# Reading a nanobody interface on 5-formyltetrahydrofolate cyclo-ligase

The residue to look at first is a phenylalanine on a short loop of the target, between two glycine-flanked strands. It gives a binder an aromatic surface to rest on, with leucine and valine nearby and charged residues further out. The target is 5-formyltetrahydrofolate cyclo-ligase from an unclassified member of the Bacillota, and the binder is a nanobody. Everything below, structures and outcomes alike, was computed from a model's view of the interface, and nothing was measured.

Target sequence: MEKKLLRKKHIFMRNQLPYKLVCDLSDEITEKFIESDLYKQSKELFIYVGVKNEVNTLTIIEHALKDDRKVAVPKTYNRGIMKFFYIDSLEELVLGNFGLLEPTNILTEAISNQQSLFLVPGIVFDKAKNRIGYGAGFYDNYLRNHLYHKSIALAYESQIEEEIPATSNDVAMNLIITEKNIYK

Starting nanobody: QVQLVESGGGLVQTGDSLRLSCAASGRTSSIYLMGWFRQAPGKERELVAAILGRNGSTYYADFAKGRFTISRDNAKNMLYLRMSSLKPEDTAVYYCAAEILSVNVGIPEAYDYWGQGTQVTVSS

The predicted pose of the binder on its target:
């Protein structure tokens, strides 16, 4: 199945999830993430702010800030460009395009290092940890161009396919955490 | 633990302006995001505008851009919606809502507290 069709299928399926279920599944995924070795070994999180029916990440952000980790949140620009900026609290985020919480440009840009861990959004994943995103290539382009890009995907089990198409331009995840499984 | 009470609705004519108010009381320091929603008869509740707590960052639905202004007075615990150039399509019950911690400004189910609503009717 082509990427476009998989994207459309999975966006439709995710949009059908009741919000209460999204919250419950997000809590389960959060618990697994916080207990994971990759989280415990990290000192800096590069983490998206989940919107709509994406896995909710606000609790993870608050936990990591209280747990003496640096937290960086992305801002997107034209032509597939994305940058991450350090925050000290959720109050430093503003409402940007499409109602997304984003950092302002006045914050310090974060550059990943050996202690960095990325939390990466996506629409569909497979058991080999390939990812299909929203089609603009923000994360694939970013991760490909940064030396330190160790990454975890947070996903619902329903977003896991047996196999999805992947090209040499796509970057696979190091780990996928769902409410039911951890795919290594 | 948070109570929201809307006021300022009423019957107005096309082209008029109207300001809605929402008084917040209780544990208001925990509020991360506030918003206005509206519900026309037979339709689902939809976002009008939202505002972040302390930094005042705002977001508007497309139909509201250029005509409506959301604002907040933190000292008085008041949320406002100034509506101008009103149209019959703006006829609805308008609700004030608040989120303690959430990821989505446009999902009504994400908001923890709601007012009882105030009716706005715009005549032709």
């Amino acid at each position: 199945m082509e990427k476009k069709l998989l994207r459309k299928k999975h966006i439709f399926m995710r949009n059908q999830l009741p919000y209460k279920l999204v919250c419950d599944l997000s809590d389960e995924i959060t618990e697994k993430f916080i207990e994971s070795d990759l989280y415990k070994q990290s000192k800096e999180l590069f983490i998206y702010v989940g919107v709509k029916n994406e896995v909710n990440t606000l609790t993870i952000i608050e936990h990591a800030l209280k747990d003496d980790r640096k937290v960086a949140v992305p801002k997107t620009y034209n032509r597939g460009i994305m940058k991450f900026f350090y925050i000290d609290s959720l109050e430093e985020l503003v409402l940007g395009n499409f109602g997304l919480l984003e950092p302002t440009n006045i914050l310090t840009e974060a550059i990943s290092n050996q202690q960095s861990l990325f939390l990466v959004p996506g629409i569909v994943f497979d058991k080999a940890k390939n990812r299909i995103g929203y089609g603009a290539g923000f994360y694939d382009n970013y991760l490909r161009n940064h030396l330190y890009h160790k990454s975890i995907a947070l996903a619902y089990e329903s977003q896991i396919e047996e196999e999805i198409p992947a090209t040499s331009n796509d970057v696979a995840m190091n780990l996928i955490i769902t409410e039911k499984n951890i795919y290594k | 633990q948070v109570q929201l009470v809307e006021s300022g609705g009423g019957l107005v004519q096309t082209g008029d302006s109207l300001r809605l108010s929402c008084a917040a009381s209780g544990r208001t320091s925990s509020i991360y995001l506030m918003g206005w929603f509206r519900q026309a008869p037979g339709k689902e509740r939809e976002l009008v505008a939202a505002i972040l707590g302390r930094n005042g960052s705002t977001y508007y639905a497309d139909f509201a851009k250029g005509r409506f202004t959301i604002s907040r007075d933190n000292a008085k615990n008041m949320l406002y919606l100034r509506m101008s150039s009103l149209k019959p399509e703006d006829t609805a019950v308008y609700y004030c809502a608040a989120e303690i911690l959430s990821v989505n400004v446009g999902i009504p189910e994400a908001y923890d507290y709601w007012g009882q609503g105030t009716q706005v009717t715009v005549s032709s």

Numbering is sequential along each chain. The phenylalanine is target Phe98. In the starting model, the nanobody's Tyr59 (CDR2) packed on it, Tyr32 (CDR1) sat on target Leu90 and Leu101, and CDR3 reached target Tyr19, Val51, Leu58 and Lys52. Each candidate below was built on the parent sequence, meaning the best design so far.

## Around target Glu91 and Lys52

When arginine 54 to lysine, glutamate 99 to asparagine and glycine 106 to aspartate were introduced into the starting design, predicted binding improved, and this candidate became the parent sequence. In CDR2, Arg54 had packed on target Glu91 and paired with its charge; Lys54 kept only the packing. In CDR3, residue 99 had no steady contact before or after, while Asp106 gained a salt bridge with target Lys52. That pairing of opposite charges may have helped, though the three edits were not separated.

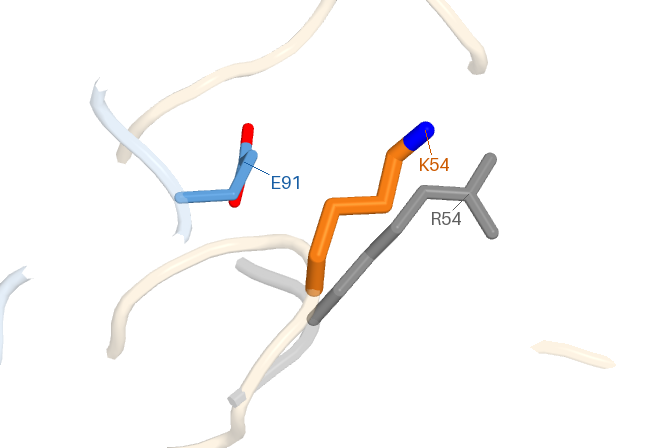
Arginine 54 to lysine beside target Glu91, with the old side chain in gray, the new one in orange and the target's residue in blue. Dashes in these pictures mark polar contacts in a single prediction; the discussion ignores those that don't recur across predictions.

Following threonine 58 to serine, aspartate 106 to tyrosine and glutamate 109 to methionine, predicted binding to the target was reduced, so the parent sequence stayed. Tyr106 gave up the salt bridge but packed on target Lys52 and Phe98 and hydrogen-bonded to the Phe98 backbone. Met109 still packed on target Tyr19, and residue 58 made only marginal contact with target Leu95 either way. Val105 lost its packing on Leu95, but the contacts as a whole don't clearly account for the drop.

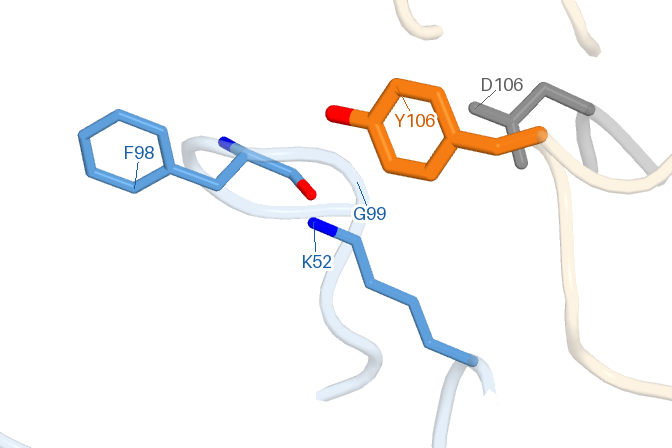
Aspartate 106 to tyrosine near target Lys52, Phe98 and Gly99.

## The CDR2 face, from target Leu93 to Gly99

The next candidate carried leucine 52 to proline, tyrosine 59 to glutamate and serine 102 to asparagine. Toward the target, it was predicted to be a far weaker binder than the parent sequence, which was kept. Leu52 had packed on target Leu95 and Leu101, and Tyr59 on Leu95, Phe98 and Gly99; Ser102 had only grazed Tyr19 and Leu58. The model could not place the new complex reliably, so no replacement contacts can be read. A charged glutamate in place of an aromatic ring probably suited this largely apolar patch poorly.

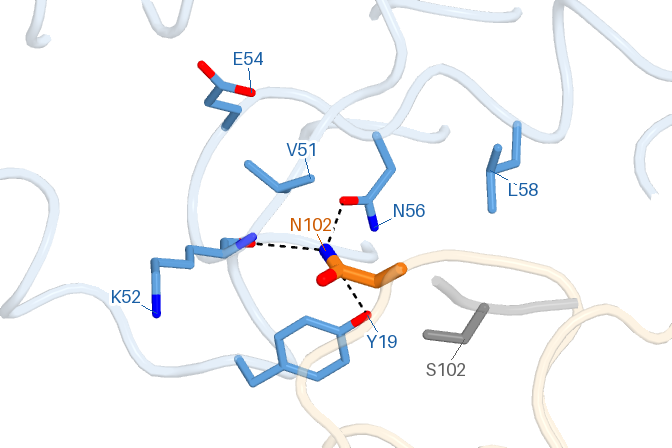
Serine 102 to asparagine, with target Tyr19, Val51, Lys52, Glu54, Asn56 and Leu58.

Grafting serine 57 to glycine, valine 105 to isoleucine and aspartate 106 to serine onto the parent sequence greatly loosened its predicted grip on the target, and the edits were dropped. Ser57, in CDR2, had packed on target Val94 and hydrogen-bonded to the backbone of Leu95. Val105 had packed on Leu95, and Asp106 had paired with Lys52. Again the model offered no dependable placement. Glycine has no side chain with which to make the Ser57 bond, a likely part of the loss, but the shares can't be divided.

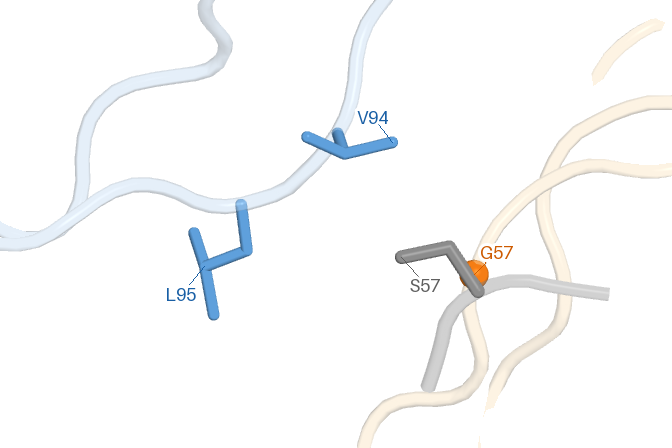
Serine 57 to glycine, facing target Val94 and Leu95.

When asparagine 55 to aspartate, serine 57 to asparagine and aspartate 106 to glutamate were introduced into the parent sequence, predicted binding declined, and the parent was retained. Asn55 had hydrogen-bonded to the backbone of target Glu91 and Leu93; Asp55 instead put a negative charge close to negative Glu91, and repulsion there is a reasonable suspect. Asn57 still packed on Val94, but its bond moved from the Leu95 backbone to that of Leu93. Glu106 lost the Lys52 salt bridge, despite keeping the same charge.

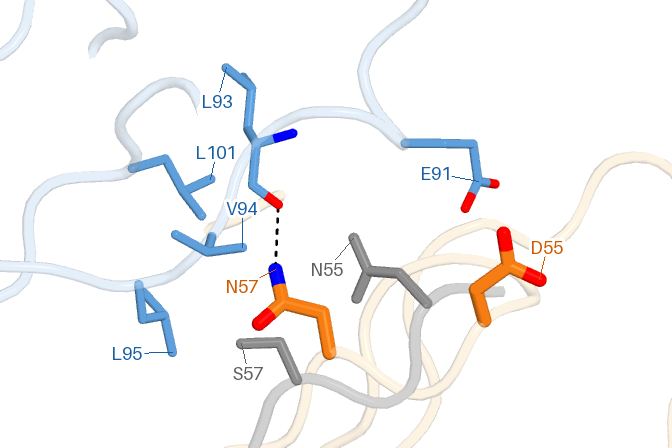
Serine 57 to asparagine and asparagine 55 to aspartate, with target Glu91, Leu93, Val94, Leu95 and Leu101.

## Tyr19 and the ends of the site

Following isoleucine 107 to threonine, a lone edit in CDR3, predicted binding to the target was reduced, and the parent sequence stood. Ile107 had packed on target Tyr19 and Lys52, whereas Thr107 touched only Tyr19. Because nothing else changed, the drop belongs to this edit. Threonine is smaller and more polar, so it probably offered Tyr19 a poorer apolar surface.

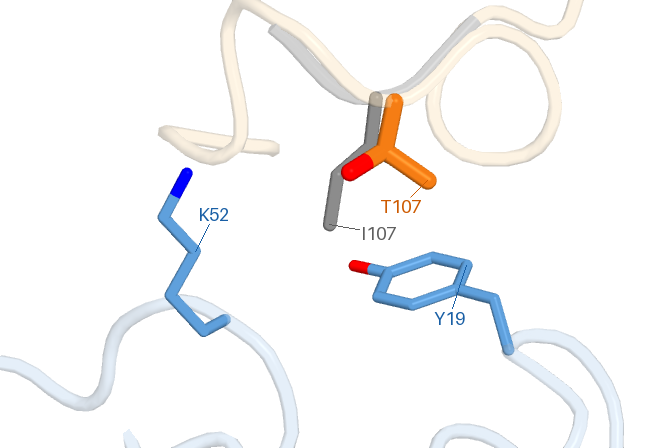
Isoleucine 107 to threonine beside target Tyr19 and Lys52.

Another candidate combined tyrosine 32 to arginine, asparagine 104 to tyrosine and valine 105 to alanine. Toward the target, it was predicted to be much the weaker binder, and the parent sequence was kept. Tyr32 had packed on target Leu90, Glu91 and Leu101 and hydrogen-bonded to the Leu90 backbone. Asn104 had packed on Val51 and bonded to the backbone of Lys52, and Val105 had packed on Leu95. The new arrangement could not be modelled with confidence. Losing the aromatic ring at position 32 is a plausible contributor, no more than that.

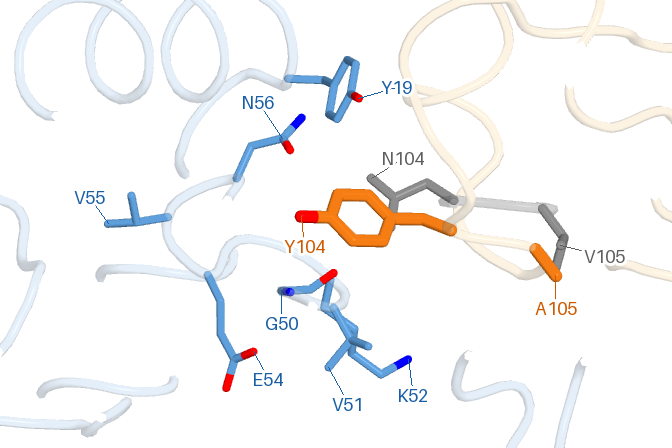
Asparagine 104 to tyrosine and valine 105 to alanine, with target Tyr19, Gly50, Val51, Lys52, Glu54, Val55 and Asn56.

Grafting lysine 54 to tyrosine, tyrosine 59 to aspartate and aspartate 106 to tyrosine onto the parent sequence badly loosened its expected grip on the target, and none was carried forward. The parent's Lys54 lay against Glu91, its Tyr59 covered Leu95, Phe98 and Gly99, and its Asp106 paired with Lys52. No trustworthy pose came back for the edited complex. As with glutamate earlier, a negative charge at position 59 seems ill matched to the apolar surface there.

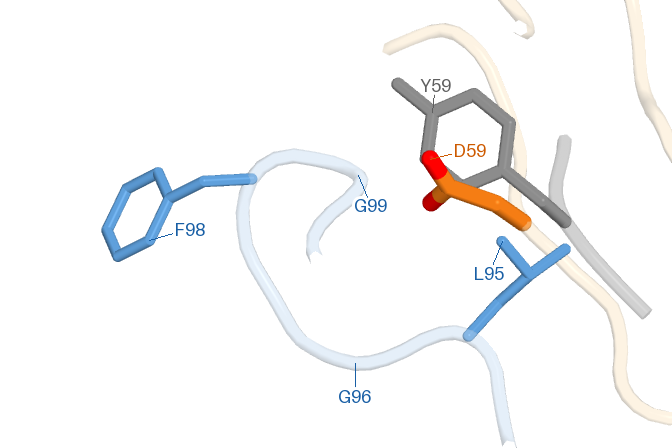
Tyrosine 59 to aspartate, with target Leu95, Gly96, Phe98 and Gly99.

## The tip of CDR2 and the crown of CDR3

When glycine 53 to tryptophan was introduced alone into the parent sequence, predicted binding improved, and the edit was carried into a new parent. Residue 53 sits at the tip of CDR2 and had no steady target contact, either as glycine or as tryptophan. Nearby, Leu52 gained packing on target Val94 while Tyr32 lost its packing on Glu91. The gain belongs to this edit, but the contacts don't explain it.

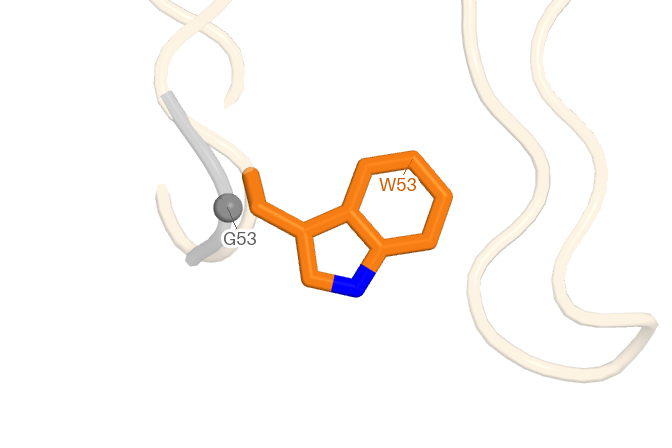
Glycine 53 to tryptophan, with no target residue close enough to be drawn.

Following serine 102 to valine, glutamate 109 to alanine and alanine 110 to isoleucine, all in CDR3, predicted binding to the target was sharply reduced, so the parent sequence remained. Glu109 and Ala110 had both packed on target Tyr19, while Ser102 had made only slight contact with Tyr19 and Leu58. The model did not settle on a reliable pose. Isoleucine is much bulkier than alanine and may have crowded Tyr19, although the other two edits could share the blame.

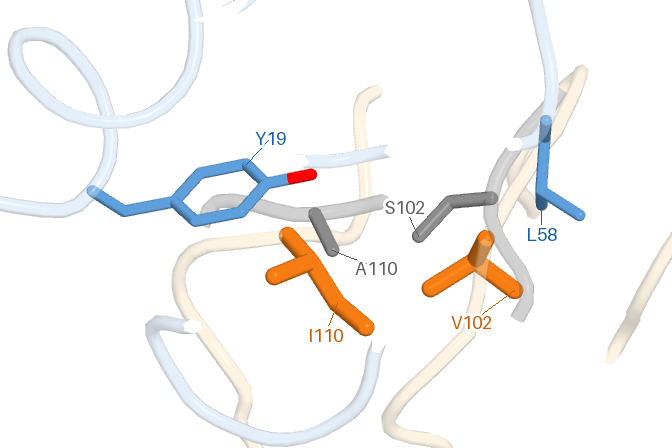
Serine 102 to valine and alanine 110 to isoleucine, near target Tyr19 and Leu58.

The next candidate held isoleucine 100 to lysine, valine 103 to serine and aspartate 106 to phenylalanine. Toward the target, it was the stronger predicted binder, and it became the parent sequence. Val103 had packed on target Val49, Leu58 and Leu101; Ser103 kept Leu58 and hydrogen-bonded to the Gly50 backbone. Phe106 exchanged the Lys52 salt bridge for packing on Phe98 and Gly99. Residue 100 made no steady contact in either form. An aromatic side chain against Phe98 is a sensible partial reason, but Tyr106 also reached Phe98 in a weaker candidate, so the ring alone guarantees nothing.

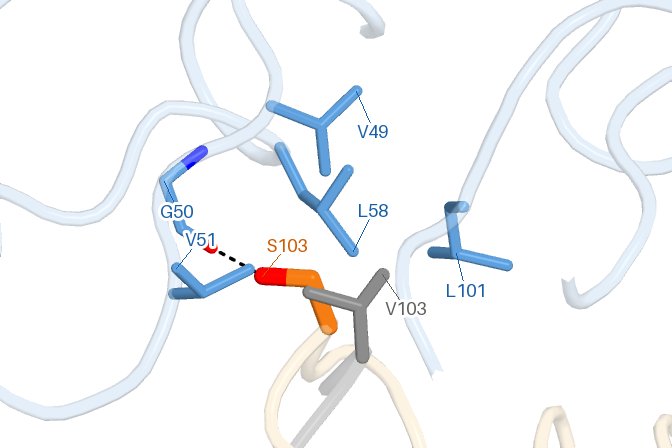
Valine 103 to serine, with target Val49, Gly50, Val51, Leu58 and Leu101.

## The aromatic anchors and their neighbors

Grafting lysine 54 to arginine, tyrosine 59 to glutamine and leucine 101 to histidine onto the parent sequence greatly loosened its predicted grip on the target, and the parent was left as it was. By then Lys54 both packed on and paired with target Glu91; Arg54 only packed. Gln59 lost Asn97 and Phe98, keeping Leu95 and Gly99 and gaining a bond to the Gly96 backbone. His101 held Leu58 and Glu62, adding Thr59 and a hydrogen bond to Glu62. Glutamine's lack of an aromatic ring for Phe98 probably mattered, though the edits came together.

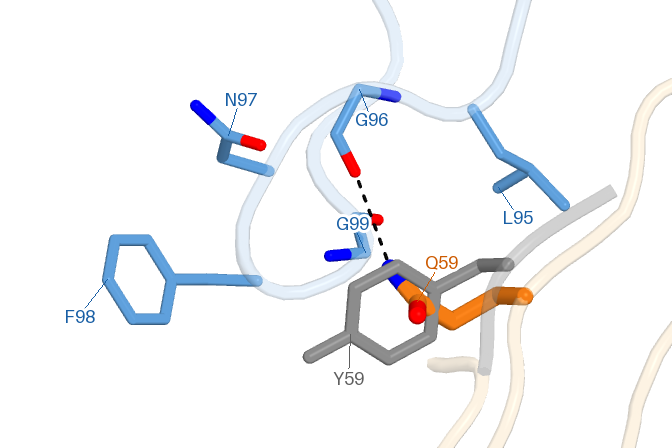
Tyrosine 59 to glutamine, with target Leu95, Gly96, Asn97, Phe98 and Gly99.

When serine 103 to leucine, phenylalanine 106 to leucine and isoleucine 107 to arginine were introduced into the parent sequence, predicted binding declined, and they were set aside. Leu103 still packed on target Leu58 but lost the Gly50 backbone bond, as expected of a side chain that cannot hydrogen-bond. Leu106 made only faint contact with Phe98. Arg107 kept Tyr19, lost Lys52 and gained a hydrogen bond to Asn53. Which edit cost most is unknown.

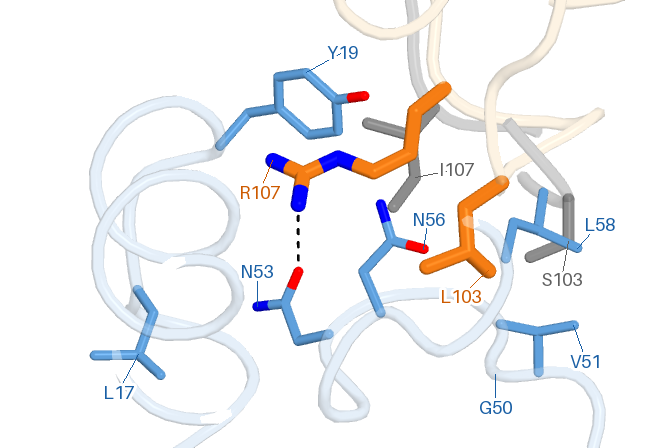
Serine 103 to leucine and isoleucine 107 to arginine, with target Leu17, Tyr19, Gly50, Val51, Asn53, Asn56 and Leu58.

Following tyrosine 32 to valine, lysine 54 to arginine and alanine 110 to methionine, predicted binding to the target was strongly reduced, and the parent sequence was kept. Tyr32 had packed on target Leu90 and Leu101 and bonded to the Leu90 backbone; Val32 held nothing steadily. Arg54 retained both its packing and its salt bridge with Glu91, and Met110 still packed on Tyr19. Valine has neither a ring nor a hydroxyl, which makes position 32 the likeliest, but unproven, source of the loss.

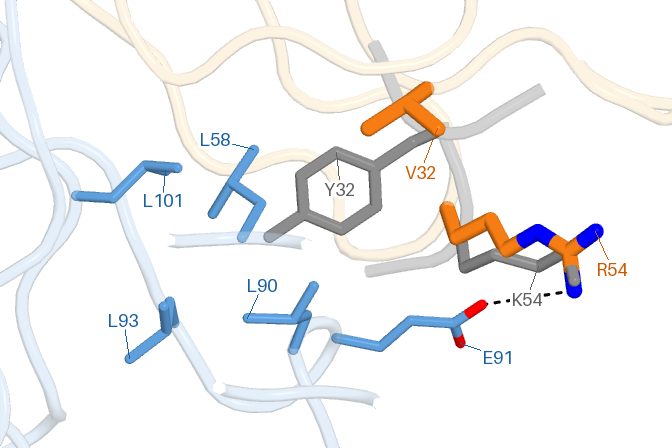
Tyrosine 32 to valine and lysine 54 to arginine, with target Leu58, Leu90, Glu91, Leu93 and Leu101.

## Ser103 and Asn104 against the Val49 to Glu54 stretch

The asparagine 104 to glutamine candidate changed a single CDR3 residue of the parent sequence. Toward the target, it was predicted to be neither clearly stronger nor weaker, so the parent was not replaced. Asn104 had hydrogen-bonded to Tyr19 and to the Lys52 backbone while packing on Val51 and Lys52. Gln104 kept the backbone bond and Val51, and packed on Tyr19 instead of bonding to it. Both side chains end in the same amide, which may be why the swap was tolerated.

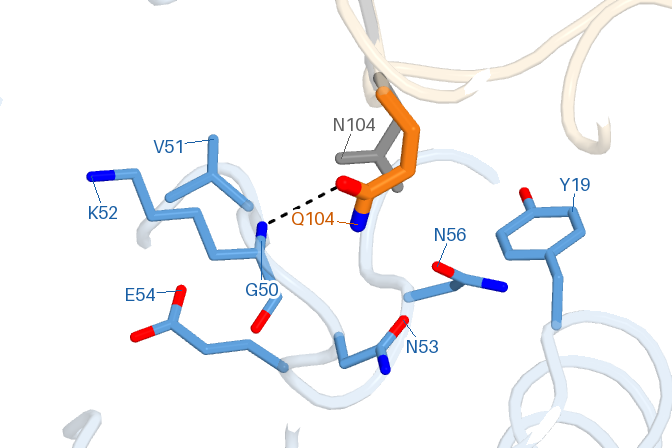
Asparagine 104 to glutamine, with target Tyr19, Gly50, Val51, Lys52, Asn53, Glu54 and Asn56.

Grafting serine 103 to arginine, alone, onto the parent sequence loosened its predicted grip on the target, and the serine was retained. Arg103 actually made more contacts, hydrogen-bonding to the backbone of target Gly50, Lys52 and Glu54 and packing on Gly50, Asn56 and Leu58. Meanwhile neighboring Asn104 lost both its hydrogen bonds and its packing on Val51. The much larger arginine may have displaced it.

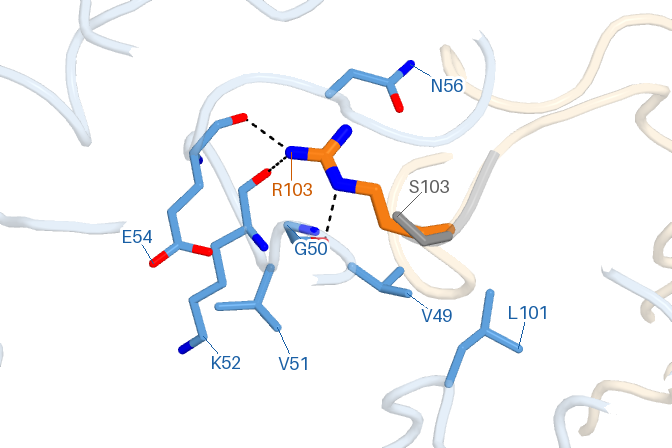
Serine 103 to arginine, with target Val49, Gly50, Val51, Lys52, Glu54, Asn56 and Leu101.

When tyrosine 59 to phenylalanine, serine 103 to aspartate and asparagine 104 to tyrosine were introduced into the parent sequence, predicted binding declined severely, and the parent sequence stood. Phe59 kept target Leu95, Phe98 and Gly99, losing only Asn97. Asp103 kept the Gly50 backbone bond and added bonds to Thr57, while Tyr104 gained backbone bonds to Glu54 and Asn56 but lost those to Tyr19 and the Lys52 backbone. Leu101 also let go of Glu62. With so many contacts kept or added, the contacts don't explain so large a drop.

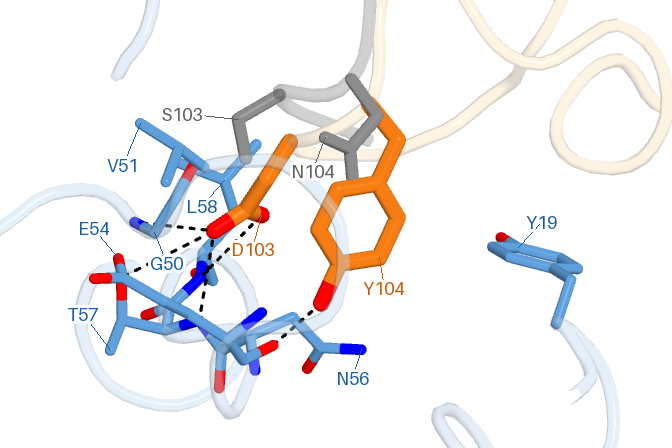
Asparagine 104 to tyrosine and serine 103 to aspartate, with target Tyr19, Gly50, Val51, Glu54, Asn56, Thr57 and Leu58.

## The best design and what this target wants

The best design overall is the parent sequence that introduced Lys100, Ser103 and Phe106, on top of Trp53, Lys54 and Asn99. It is predicted to bind far better than the starting nanobody.

Best design: QVQLVESGGGLVQTGDSLRLSCAASGRTSSIYLMGWFRQAPGKERELVAAILWKNGSTYYADFAKGRFTISRDNAKNMLYLRMSSLKPEDTAVYYCAANKLSSNVFIPEAYDYWGQGTQVTVSS

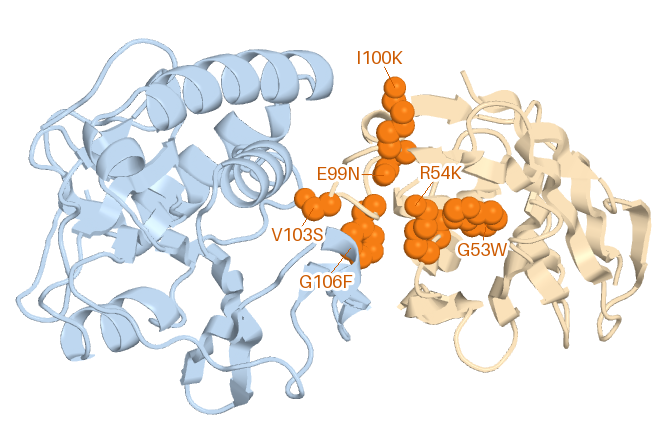
The whole final complex, with the target in pale blue, the binder in pale orange and the side chains that differ from the start as orange spheres.

The predictions favor aromatic anchors at both ends of the target's Leu90 to Leu101 stretch. On the binder, that means tyrosine at 59 over Leu95 and Phe98, and tyrosine at 32 over Leu90 and Leu101. Every candidate that altered either one fell far behind, though always with other edits present, and the phenylalanine at 59 remains unjudged on its own. Between them, the predictions favor a positive side chain at 54 facing Glu91, an uncharged asparagine at 55, and a small polar serine at 57.

In CDR3, they favor a compact serine at 103, where arginine alone was worse; an amide at 104, where asparagine and glutamine came out level; and isoleucine at 107, where threonine alone was worse. Phenylalanine at 106 and alanine at 110 look preferable, with less certainty, since their alternatives were only tried in company. Tryptophan at 53 helped by itself, for reasons the contacts don't show.

What to avoid, on these predictions, is acidic side chains at 55 and 59, and bulk at 103. Nor is a longer list of contacts a safe guide: Arg103 added several and was still predicted to bind less well.